# Side-chain edits in an antibody Fv modelled against a ribonuclease P protein

The starting design is an antibody Fv whose loops lie across a helix and the neighbouring strands of its target, the protein component of *Thermoflavifilum* ribonuclease P. All structures and outcomes here are predictions, with no affinity measurements behind them.

Target: MPVRYTFKKAERLKKRRLIEQLFAQGRSFSHPPLRVYYSIHPVTDQHHVAYPAQVAFAVPGKYFRKATQRNRIKRLLREAYRLQKHELYDYLRQQGMALHWMIIYQGKEMPTFEEIQQKMQAVMLRMRQIQEK

Starting design: VH: QVQLQQPGAELVKPGASVRLSCKASGYTLDSDPTYWVRQRPGQGLQSIGGIVSLVGLKNFNERFKTKATLTVDKSSSIAYLQLNSLTSEDSAVYYCTRMIQINEFEKIDYWGQGTLVTVSA VL: DIQMTQTTSSLSASLGDRVTISCRASQDIKKFVNWYQQKPDGTVKLLIYYTSNLHSGVSSRFSGSGSGTDYSLTIKNLEQEDIATYFCQQHYTLKVTFGGGTKLEIK

Backbone model:
Amino acid sequence: MPVRYTFKKAERLKKRRLIEQLFAQGRSFSHPPLRVYYSIHPVTDQHHVAYPAQVAFAVPGKYFRKATQRNRIKRLLREAYRLQKHELYDYLRQQGMALHWMIIYQGKEMPTFEEIQQKMQAVMLRMRQIQEK
Amino acid sequence: QVQLQQPGAELVKPGASVRLSCKASGYTLDSDPTYWVRQRPGQGLQSIGGIVSLVGLKNFNERFKTKATLTVDKSSSIAYLQLNSLTSEDSAVYYCTRMIQINEFEKIDYWGQGTLVTVSA
Amino acid sequence: DIQMTQTTSSLSASLGDRVTISCRASQDIKKFVNWYQQKPDGTVKLLIYYTSNLHSGVSSRFSGSGSGTDYSLTIKNLEQEDIATYFCQQHYTLKVTFGGGTKLEIK
């Protein structure tokens, strides 16, 4: 498929069953300030061939009491993800795998986009390396 | 300093419910998992389940799926374990714990002191 | 649920001995095993994480090994303070489970 820098509804982790499955069958890791909860499964339908990953983003309220602050951080995460996801998607398709994950910002201060971009790159690399363990 | 504070004991009657508290200090009870573990007299540790309150995620080990409910009050930084339909088999020490990530791997590094629940007629 | 089995429930040894405590998982858990020490007063502490990594502040007399379904904790040069019950725990999934424990006593 041609490279697209969109972030479609099909790429969002929203179905309750998938979220529950993630926490029962999944694992987690941290690359500070990001905390990741994830599960990887063999692909069983054509939806995951086109969209091999579904992601959700979250920001705790303790250090960011205003919704506008939290929404800005979520937008930065989503933007960084959107720009970097294609190598991960190609890897998942090649392995025949589907990914469901949650990416949580645990930092205490507002990040710059550059910081989020660098940390997202590390998270994307880490996710590809998990299969080799 | 990370601390998990639990009341020392609870005395309850068979068939009743109890809600056990775990006050967290020194960290945020929202994005890291909190696990509850029980230990019956003379027996080993049994995981009850875990909660990540920020995203509303919970899991329960099979034997506790209908016995236990997990919640967190973020404003007071208190995690709760509710146990329903208590029997004498539920008499045990109940620990709350924090799971953290060190070197990319999960581990439980802090344990509450435990609450002794005694179920007697 | 992934079962963790410690077939030896109790073990006696002498000061200075080397002891090995075994743990078996019901499936391959890819080295995602932690070991915990519970003292007689009920205090629980982490010893080893991810099969063989020593937790900060834990004596180098403790070591861990294993792969697949079979894992072990080794204590060298046994000391009086090592009287405790030792538990393995898998975290291959977020639905964690513990072994039944091995109680270590000094002769």

Binder residues carry H: (heavy chain) or L: (light chain) and are numbered sequentially along each chain; target residues have no prefix. CDR-H2 and CDR-L3 meet around Phe23 and Tyr37, CDR-H1 reaches Pro60 and Lys62, and CDR-H3 lies beside Ser28 to Ser30. Each variant is built on, and compared with, the best design so far, called the working design.

## 1. Edits in CDR-H3

H:Gln101Leu, H:Phe105Lys and H:Glu106Ala together rank worse. H:Leu101 rests against Arg35 instead of Phe29 and Ser30, while position 105 has no stable contact before or after. Alanine cannot keep the glutamate's hydrogen bond to Ser28 or salt bridge to Arg35, and the H:Glu104 bridge to Arg126 also disappears. These polar losses may explain the decline.

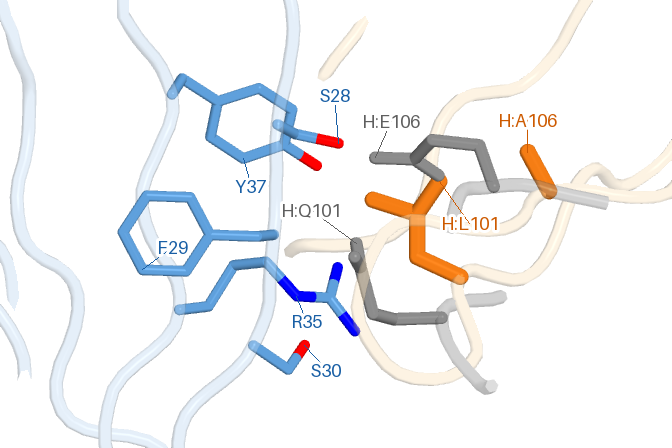
H:Gln101Leu and H:Glu106Ala near Ser28 and Arg35, with old side chains gray, new ones orange and target residues blue. These views use one predicted model apiece and draw its polar contacts as dashes; the text goes by what most predictions agree on, which may be fewer bonds.

## 2. Edits in CDR-H2 and CDR-L3

The variant with H:Gly50Pro, H:Val52Asn, H:Leu54Asn and L:Tyr92Asn is far inferior by the score and has no reliable pose. H:Gly50 and L:Tyr92 only grazed the target, but H:Val52 covered Phe23 and Tyr37, and H:Leu54 covered Ala58, Pro60 and Ile104. Polar amides probably suit these largely nonpolar surfaces poorly.

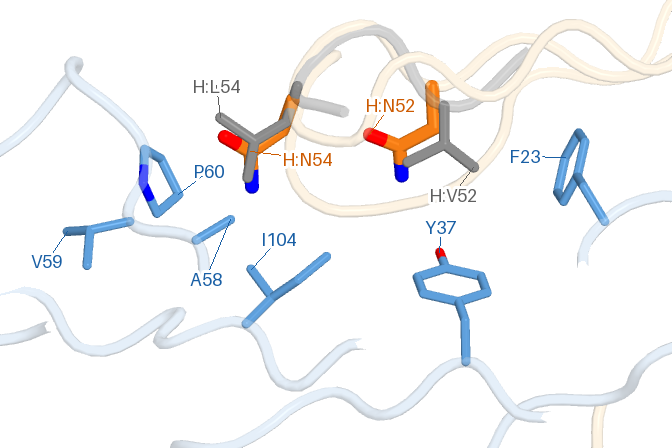
H:Leu54Asn and H:Val52Asn, laid onto the earlier pose, near Phe23, Tyr37 and Ile104.

## 3. Edits at H:31, H:57 and L:92

Combining H:Ser31Asn, H:Leu57Ser and L:Tyr92Val lowers the ranking. H:Asn31 gives up Tyr37, Ile104 and Gln106 for a backbone hydrogen bond to Arg35, and L:Val92 remains marginal. The short H:Ser57 touches Phe23 but no longer Ile19, plausibly leaving the helix less well covered.

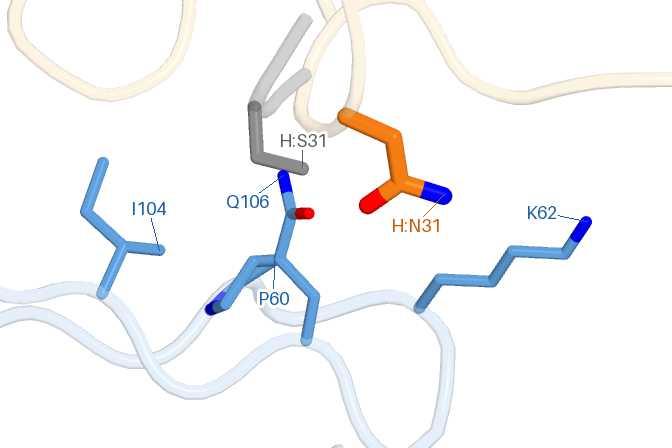
H:Ser31Asn beside Pro60, Ile104 and Gln106.

## 4. Edits at H:32, H:57, L:93 and L:94

H:Asp32Glu, H:Leu57Val, L:Thr93Leu and L:Leu94Trp rank far worse, leaving the placement uncertain. The original residues bridged to Arg35, covered Ile19 and Phe23, touched Gln25, and nestled among Phe23, Gly26, Arg27 and Tyr37, respectively. Tryptophan may be too large for that last niche, though no edit is isolated.

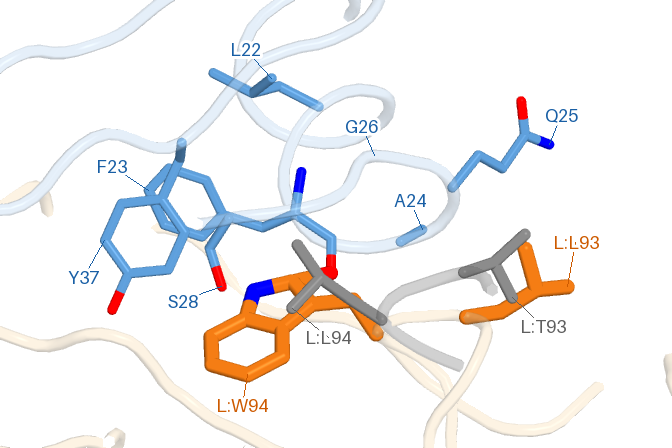
L:Leu94Trp and L:Thr93Leu near Phe23, Gln25, Gly26 and Tyr37.

## 5. Edits at H:50, H:57 and L:94

With H:Gly50Met, H:Leu57Arg and L:Leu94Ile, the design is far inferior and again lacks a dependable pose. All the replaced residues bordered Phe23. Methionine adds bulk, arginine brings charge to a hydrophobic contact, and isoleucine branches next to a backbone that bonded to Gly26. Any of these could disturb the fit.

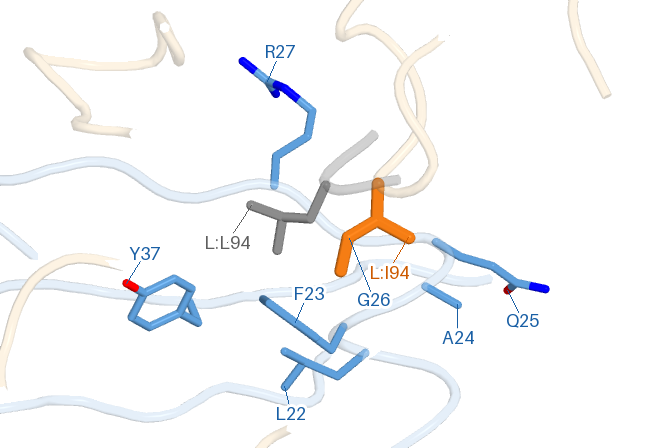
L:Leu94Ile, laid onto the earlier pose, near Phe23, Gly26 and Tyr37.

## 6. Edits at H:31, H:32 and H:106

H:Ser31Ile, H:Asp32Glu and H:Glu106Trp leave the ranking about level, so none is kept. H:Ile31 still touches Gln106, but its backbone bonds to Arg35 instead of Tyr37. H:Glu32 preserves the Arg35 salt bridge, making it a less likely culprit in variant 4. H:Trp106 replaces polar bonds with packing against Ser28, Arg35 and Tyr37, while L:Leu94 loses its Gly26 bond; gains and losses may cancel.

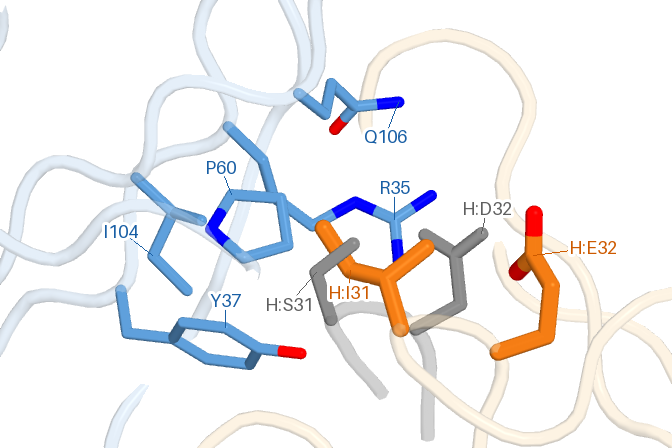
H:Ser31Ile and H:Asp32Glu near Arg35, Tyr37 and Gln106.

## 7. Edits at H:52, H:57, L:92 and L:94

A worse ranking follows H:Val52Ile, H:Leu57Gly, L:Tyr92Ser and L:Leu94Asn. H:Ile52 keeps valine's partners, the L:Ser92 backbone bonds to Arg27, and L:Asn94 adds hydrogen bonds to Ser28 and the backbone of Phe23 and Gly26. However, H:Gly57 loses Ile19 and scarcely reaches Phe23, and H:Asn59 loses its Phe23 hydrogen bond. Uncovering the helix may outweigh the gains.

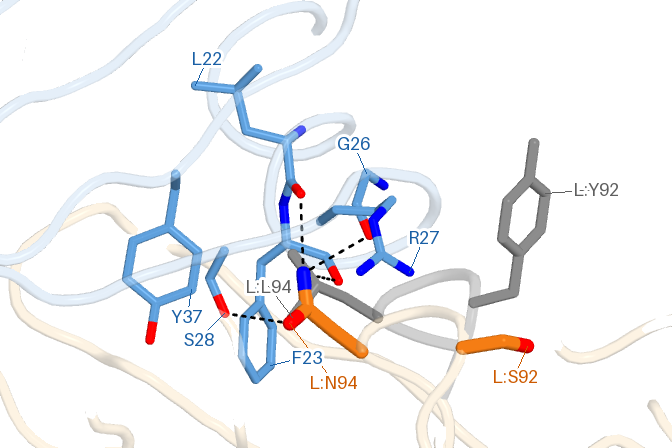
L:Leu94Asn and L:Tyr92Ser near Phe23, Gly26, Arg27 and Ser28.

## 8. Edits in CDR-H1 and CDR-L1

H:Thr28Ile, H:Pro33Gly and L:Lys30His prove inferior by the score. H:Ile28 meets Lys62 as threonine did, and L:His30 merely brushes Lys133. H:Gly33 loses proline's Tyr37 contact, and nearby H:Ser31 shifts toward Arg35, suggesting that the rigid ring helps shape CDR-H1.

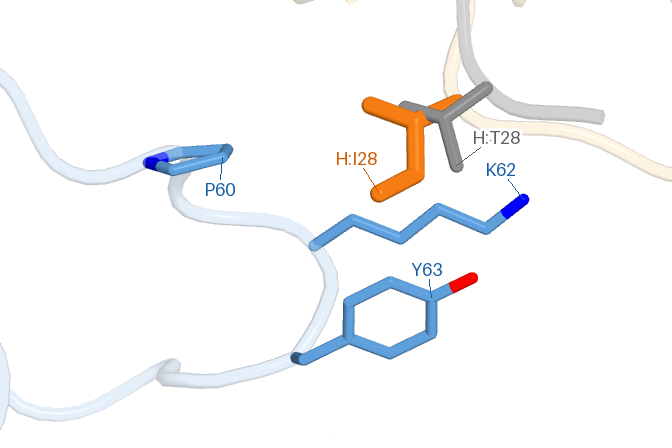
H:Thr28Ile beside Pro60, Lys62 and Tyr63.

## 9. Edits at H:31, H:101 and L:30

H:Ser31Asn, H:Gln101Leu and L:Lys30Arg rank better and are all carried forward. H:Asn31 repeats its backbone bond to Arg35, and L:Arg30 only skims Ile130 and Lys133. H:Leu101 retains glutamine's contacts with Phe29 and Ser30 and extends to Ser28 and Arg35. This broader packing may help; it was absent in variant 1, where leucine came with other CDR-H3 edits.

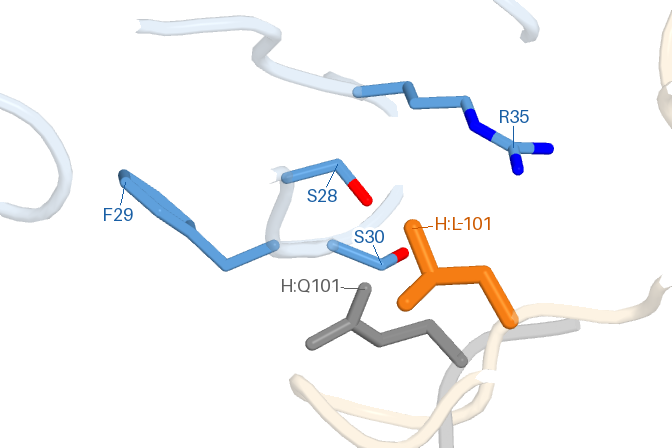
H:Gln101Leu beside Ser28, Phe29, Ser30 and Arg35.

## 10. Edits at H:103, L:93 and L:94

Adding H:Asn103Gly, L:Thr93Ile and L:Leu94Asn gives a superior variant, which becomes the working design. H:Gly103 maintains a backbone bond to Ser30, and L:Ile93 still rests on Gln25. L:Asn94 keeps most of leucine's packing while its amide bonds to Ser28 and the backbone of Leu22 and Gly26. This niche seems to welcome a polar partner, and unlike in variant 7, H:Leu57 remains, now also reaching Glu20.

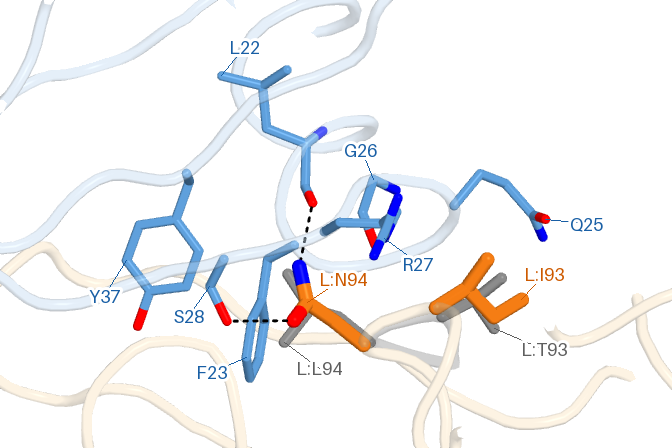
L:Leu94Asn and L:Thr93Ile near Leu22, Gln25, Gly26 and Ser28.

## 11. Edits in CDR-H1 and CDR-L3

H:Thr28Trp, H:Pro33Gln, L:Tyr92Gln and L:Asn94Val rank far worse. H:Trp28 stays on Lys62, but H:Gln33 loosens proline's contact, by now with Phe23, and L:Gln92 loses the backbone bond to Arg27 that tyrosine had acquired. L:Val94 still packs but cannot form side-chain hydrogen bonds. The H:Asp32 bridge to Arg35 also goes, so the damage is probably shared.

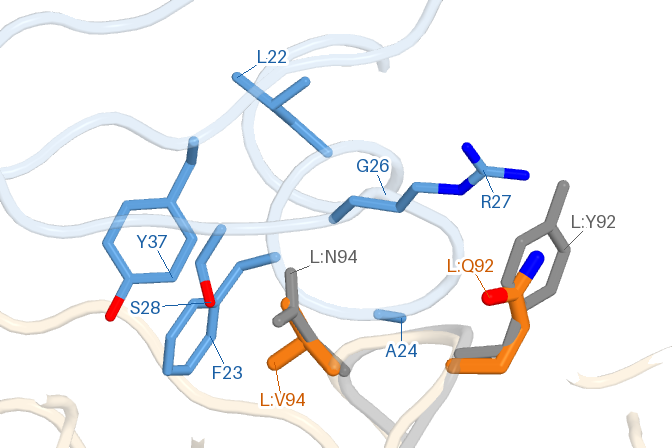
L:Asn94Val and L:Tyr92Gln near Leu22, Gly26, Arg27 and Ser28.

## 12. Edits at H:30, H:33 and H:50

By the score, H:Asp30Tyr, H:Pro33Lys and H:Gly50Val are far inferior. H:Tyr30 lies against Lys62 and Tyr63, where aspartate hardly made contact. Yet H:Lys33 meets Tyr37 instead of Phe23, H:Val50 loses glycine's faint touch on Phe23, and H:Tyr35 leaves that ring too. Packing at the rim apparently cannot offset disruption at the centre.

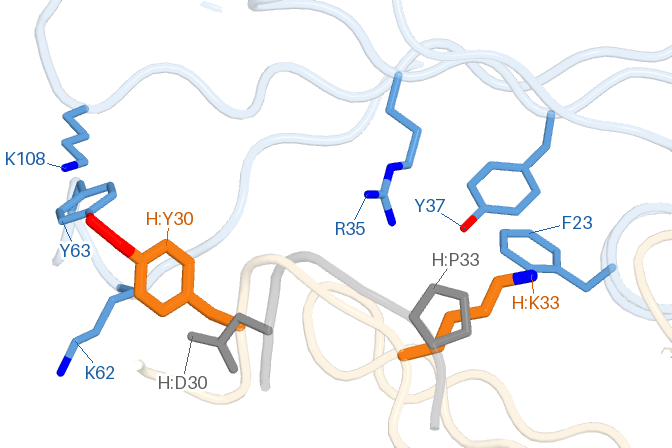
H:Asp30Tyr and H:Pro33Lys near Phe23, Tyr37, Lys62 and Tyr63.

## 13. Edits at H:33, H:52 and L:30

The combination of H:Pro33Ala, H:Val52Thr and L:Arg30Ile ranks far worse, with no trustworthy pose. L:Arg30 had bonded to the Lys133 backbone while sitting near the like-charged Arg27. H:Pro33 and H:Val52 both touched Phe23, so shrinking one and making the other polar may undermine that contact.

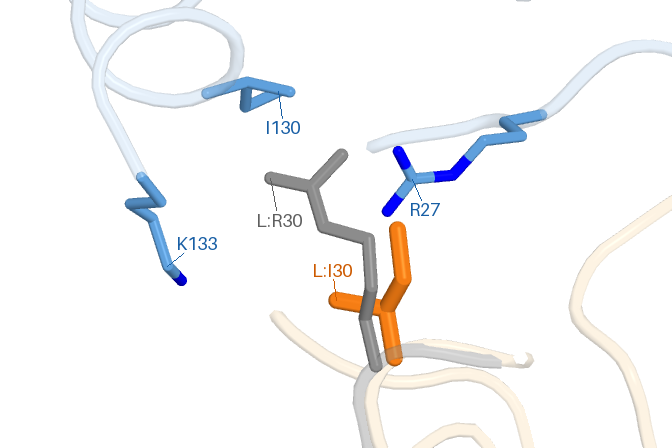
L:Arg30Ile, laid onto the earlier pose, near Arg27, Ile130 and Lys133.

## 14. Edits at H:28, H:56 and L:92

H:Thr28Ile, H:Gly56Thr and L:Tyr92Trp make little difference to the ranking and are set aside. H:Ile28 contacts Tyr63 instead of Lys62. The backbone bonds from position 56 to Arg16 and position 92 to Arg27 persist, and tryptophan lies against Arg27 as tyrosine did, consistent with the unchanged standing.

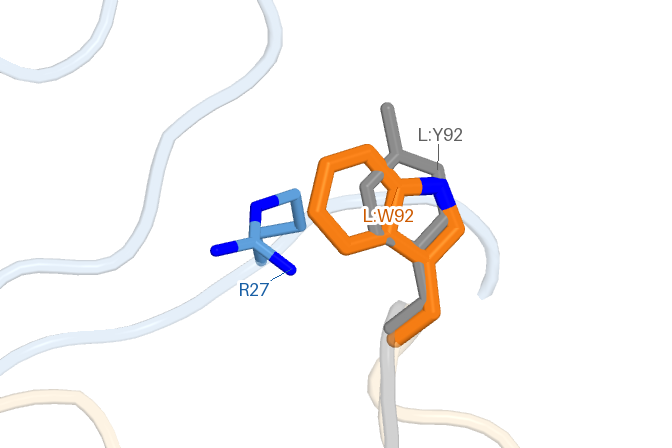
L:Tyr92Trp beside Arg27.

## 15. Edits at H:31, H:52, H:106 and L:30

H:Asn31Ser, H:Val52Phe, H:Glu106Gln and L:Arg30His rank better, and the working design takes them all. The restored H:Ser31 bonds through its backbone to Gln106 instead of Arg35. H:Phe52 spans Phe23, Arg35 and Tyr37, where valine had retained only Phe23. H:Gln106 preserves the Ser28 hydrogen bond, glutamate's salt bridge having already lapsed. L:His30 gives up the Lys133 bond but removes a positive charge near Arg27. Fuller aromatic packing and reduced repulsion are both plausible contributors.

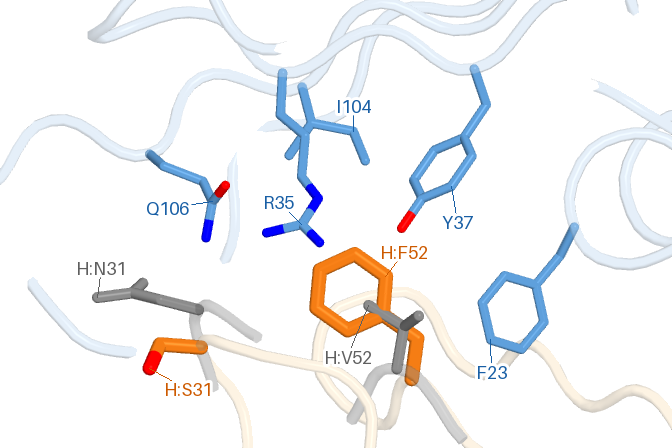
H:Val52Phe and H:Asn31Ser near Phe23, Arg35, Tyr37 and Gln106.

## 16. Edits at H:28, H:101, H:103 and L:92

H:Thr28Ile, H:Leu101Ala, H:Gly103Arg and L:Tyr92Arg yield a far inferior variant that cannot be placed with confidence. Isoleucine at the Lys62 contact was tolerated in variant 14. Alanine, however, is probably too short to replace leucine across Ser28 to Ser30 and Arg35. The arginines replace residues that bonded to Ser30 and Arg27, adding positive charge to an already basic region.

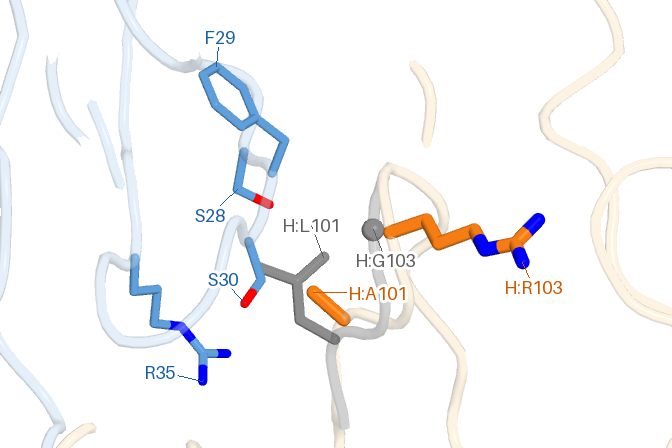
H:Leu101Ala and H:Gly103Arg, laid onto the earlier pose, near Phe29, Ser30 and Arg35.

## The final design

Variant 15 is the best overall, ranking far better than the start with a confidently predicted interface. It carries H:Val52Phe, H:Gln101Leu, H:Asn103Gly, H:Glu106Gln, L:Lys30His, L:Thr93Ile and L:Leu94Asn.

Final design: VH: QVQLQQPGAELVKPGASVRLSCKASGYTLDSDPTYWVRQRPGQGLQSIGGIFSLVGLKNFNERFKTKATLTVDKSSSIAYLQLNSLTSEDSAVYYCTRMILIGEFQKIDYWGQGTLVTVSA VL: DIQMTQTTSSLSASLGDRVTISCRASQDIHKFVNWYQQKPDGTVKLLIYYTSNLHSGVSSRFSGSGSGTDYSLTIKNLEQEDIATYFCQQHYINKVTFGGGTKLEIK

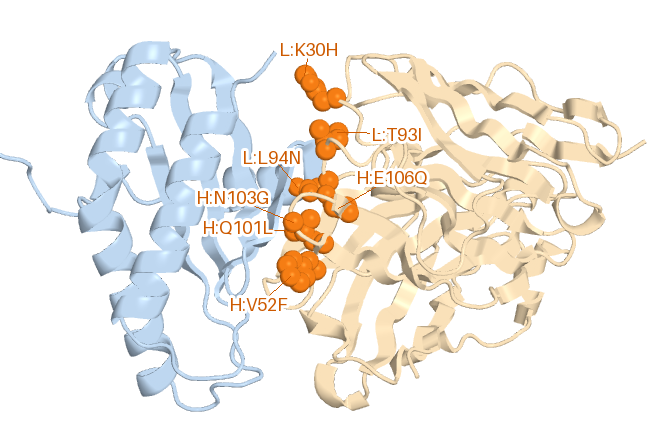
The final complex, with the target pale blue, the binder pale orange and side chains differing from the start as orange spheres.

## What the target wants from a binder

Because edits came in groups, individual preferences remain inferences. The predictions favor nonpolar cover around Phe23: proline at H:33, an aromatic ring at H:52 that also reaches Tyr37, and leucine at H:57 extending to Ile19. They also favor leucine at H:101 across the Ser28 to Ser30 strand.

Around this packing, the favored polar partners are asparagine at L:94 for Ser28 and the nearby backbone, a hydrogen-bonding side chain at H:106, and acids at H:32 and H:104 for Arg35 and Arg126.

The models argue against replacing H:Gly50, H:Pro33 or H:Leu57, since every variant that did so ranked lower. They also disfavor small polar residues at H:52, tryptophan or β-branched residues at L:94, and added positive charge facing Arg27 and Arg35.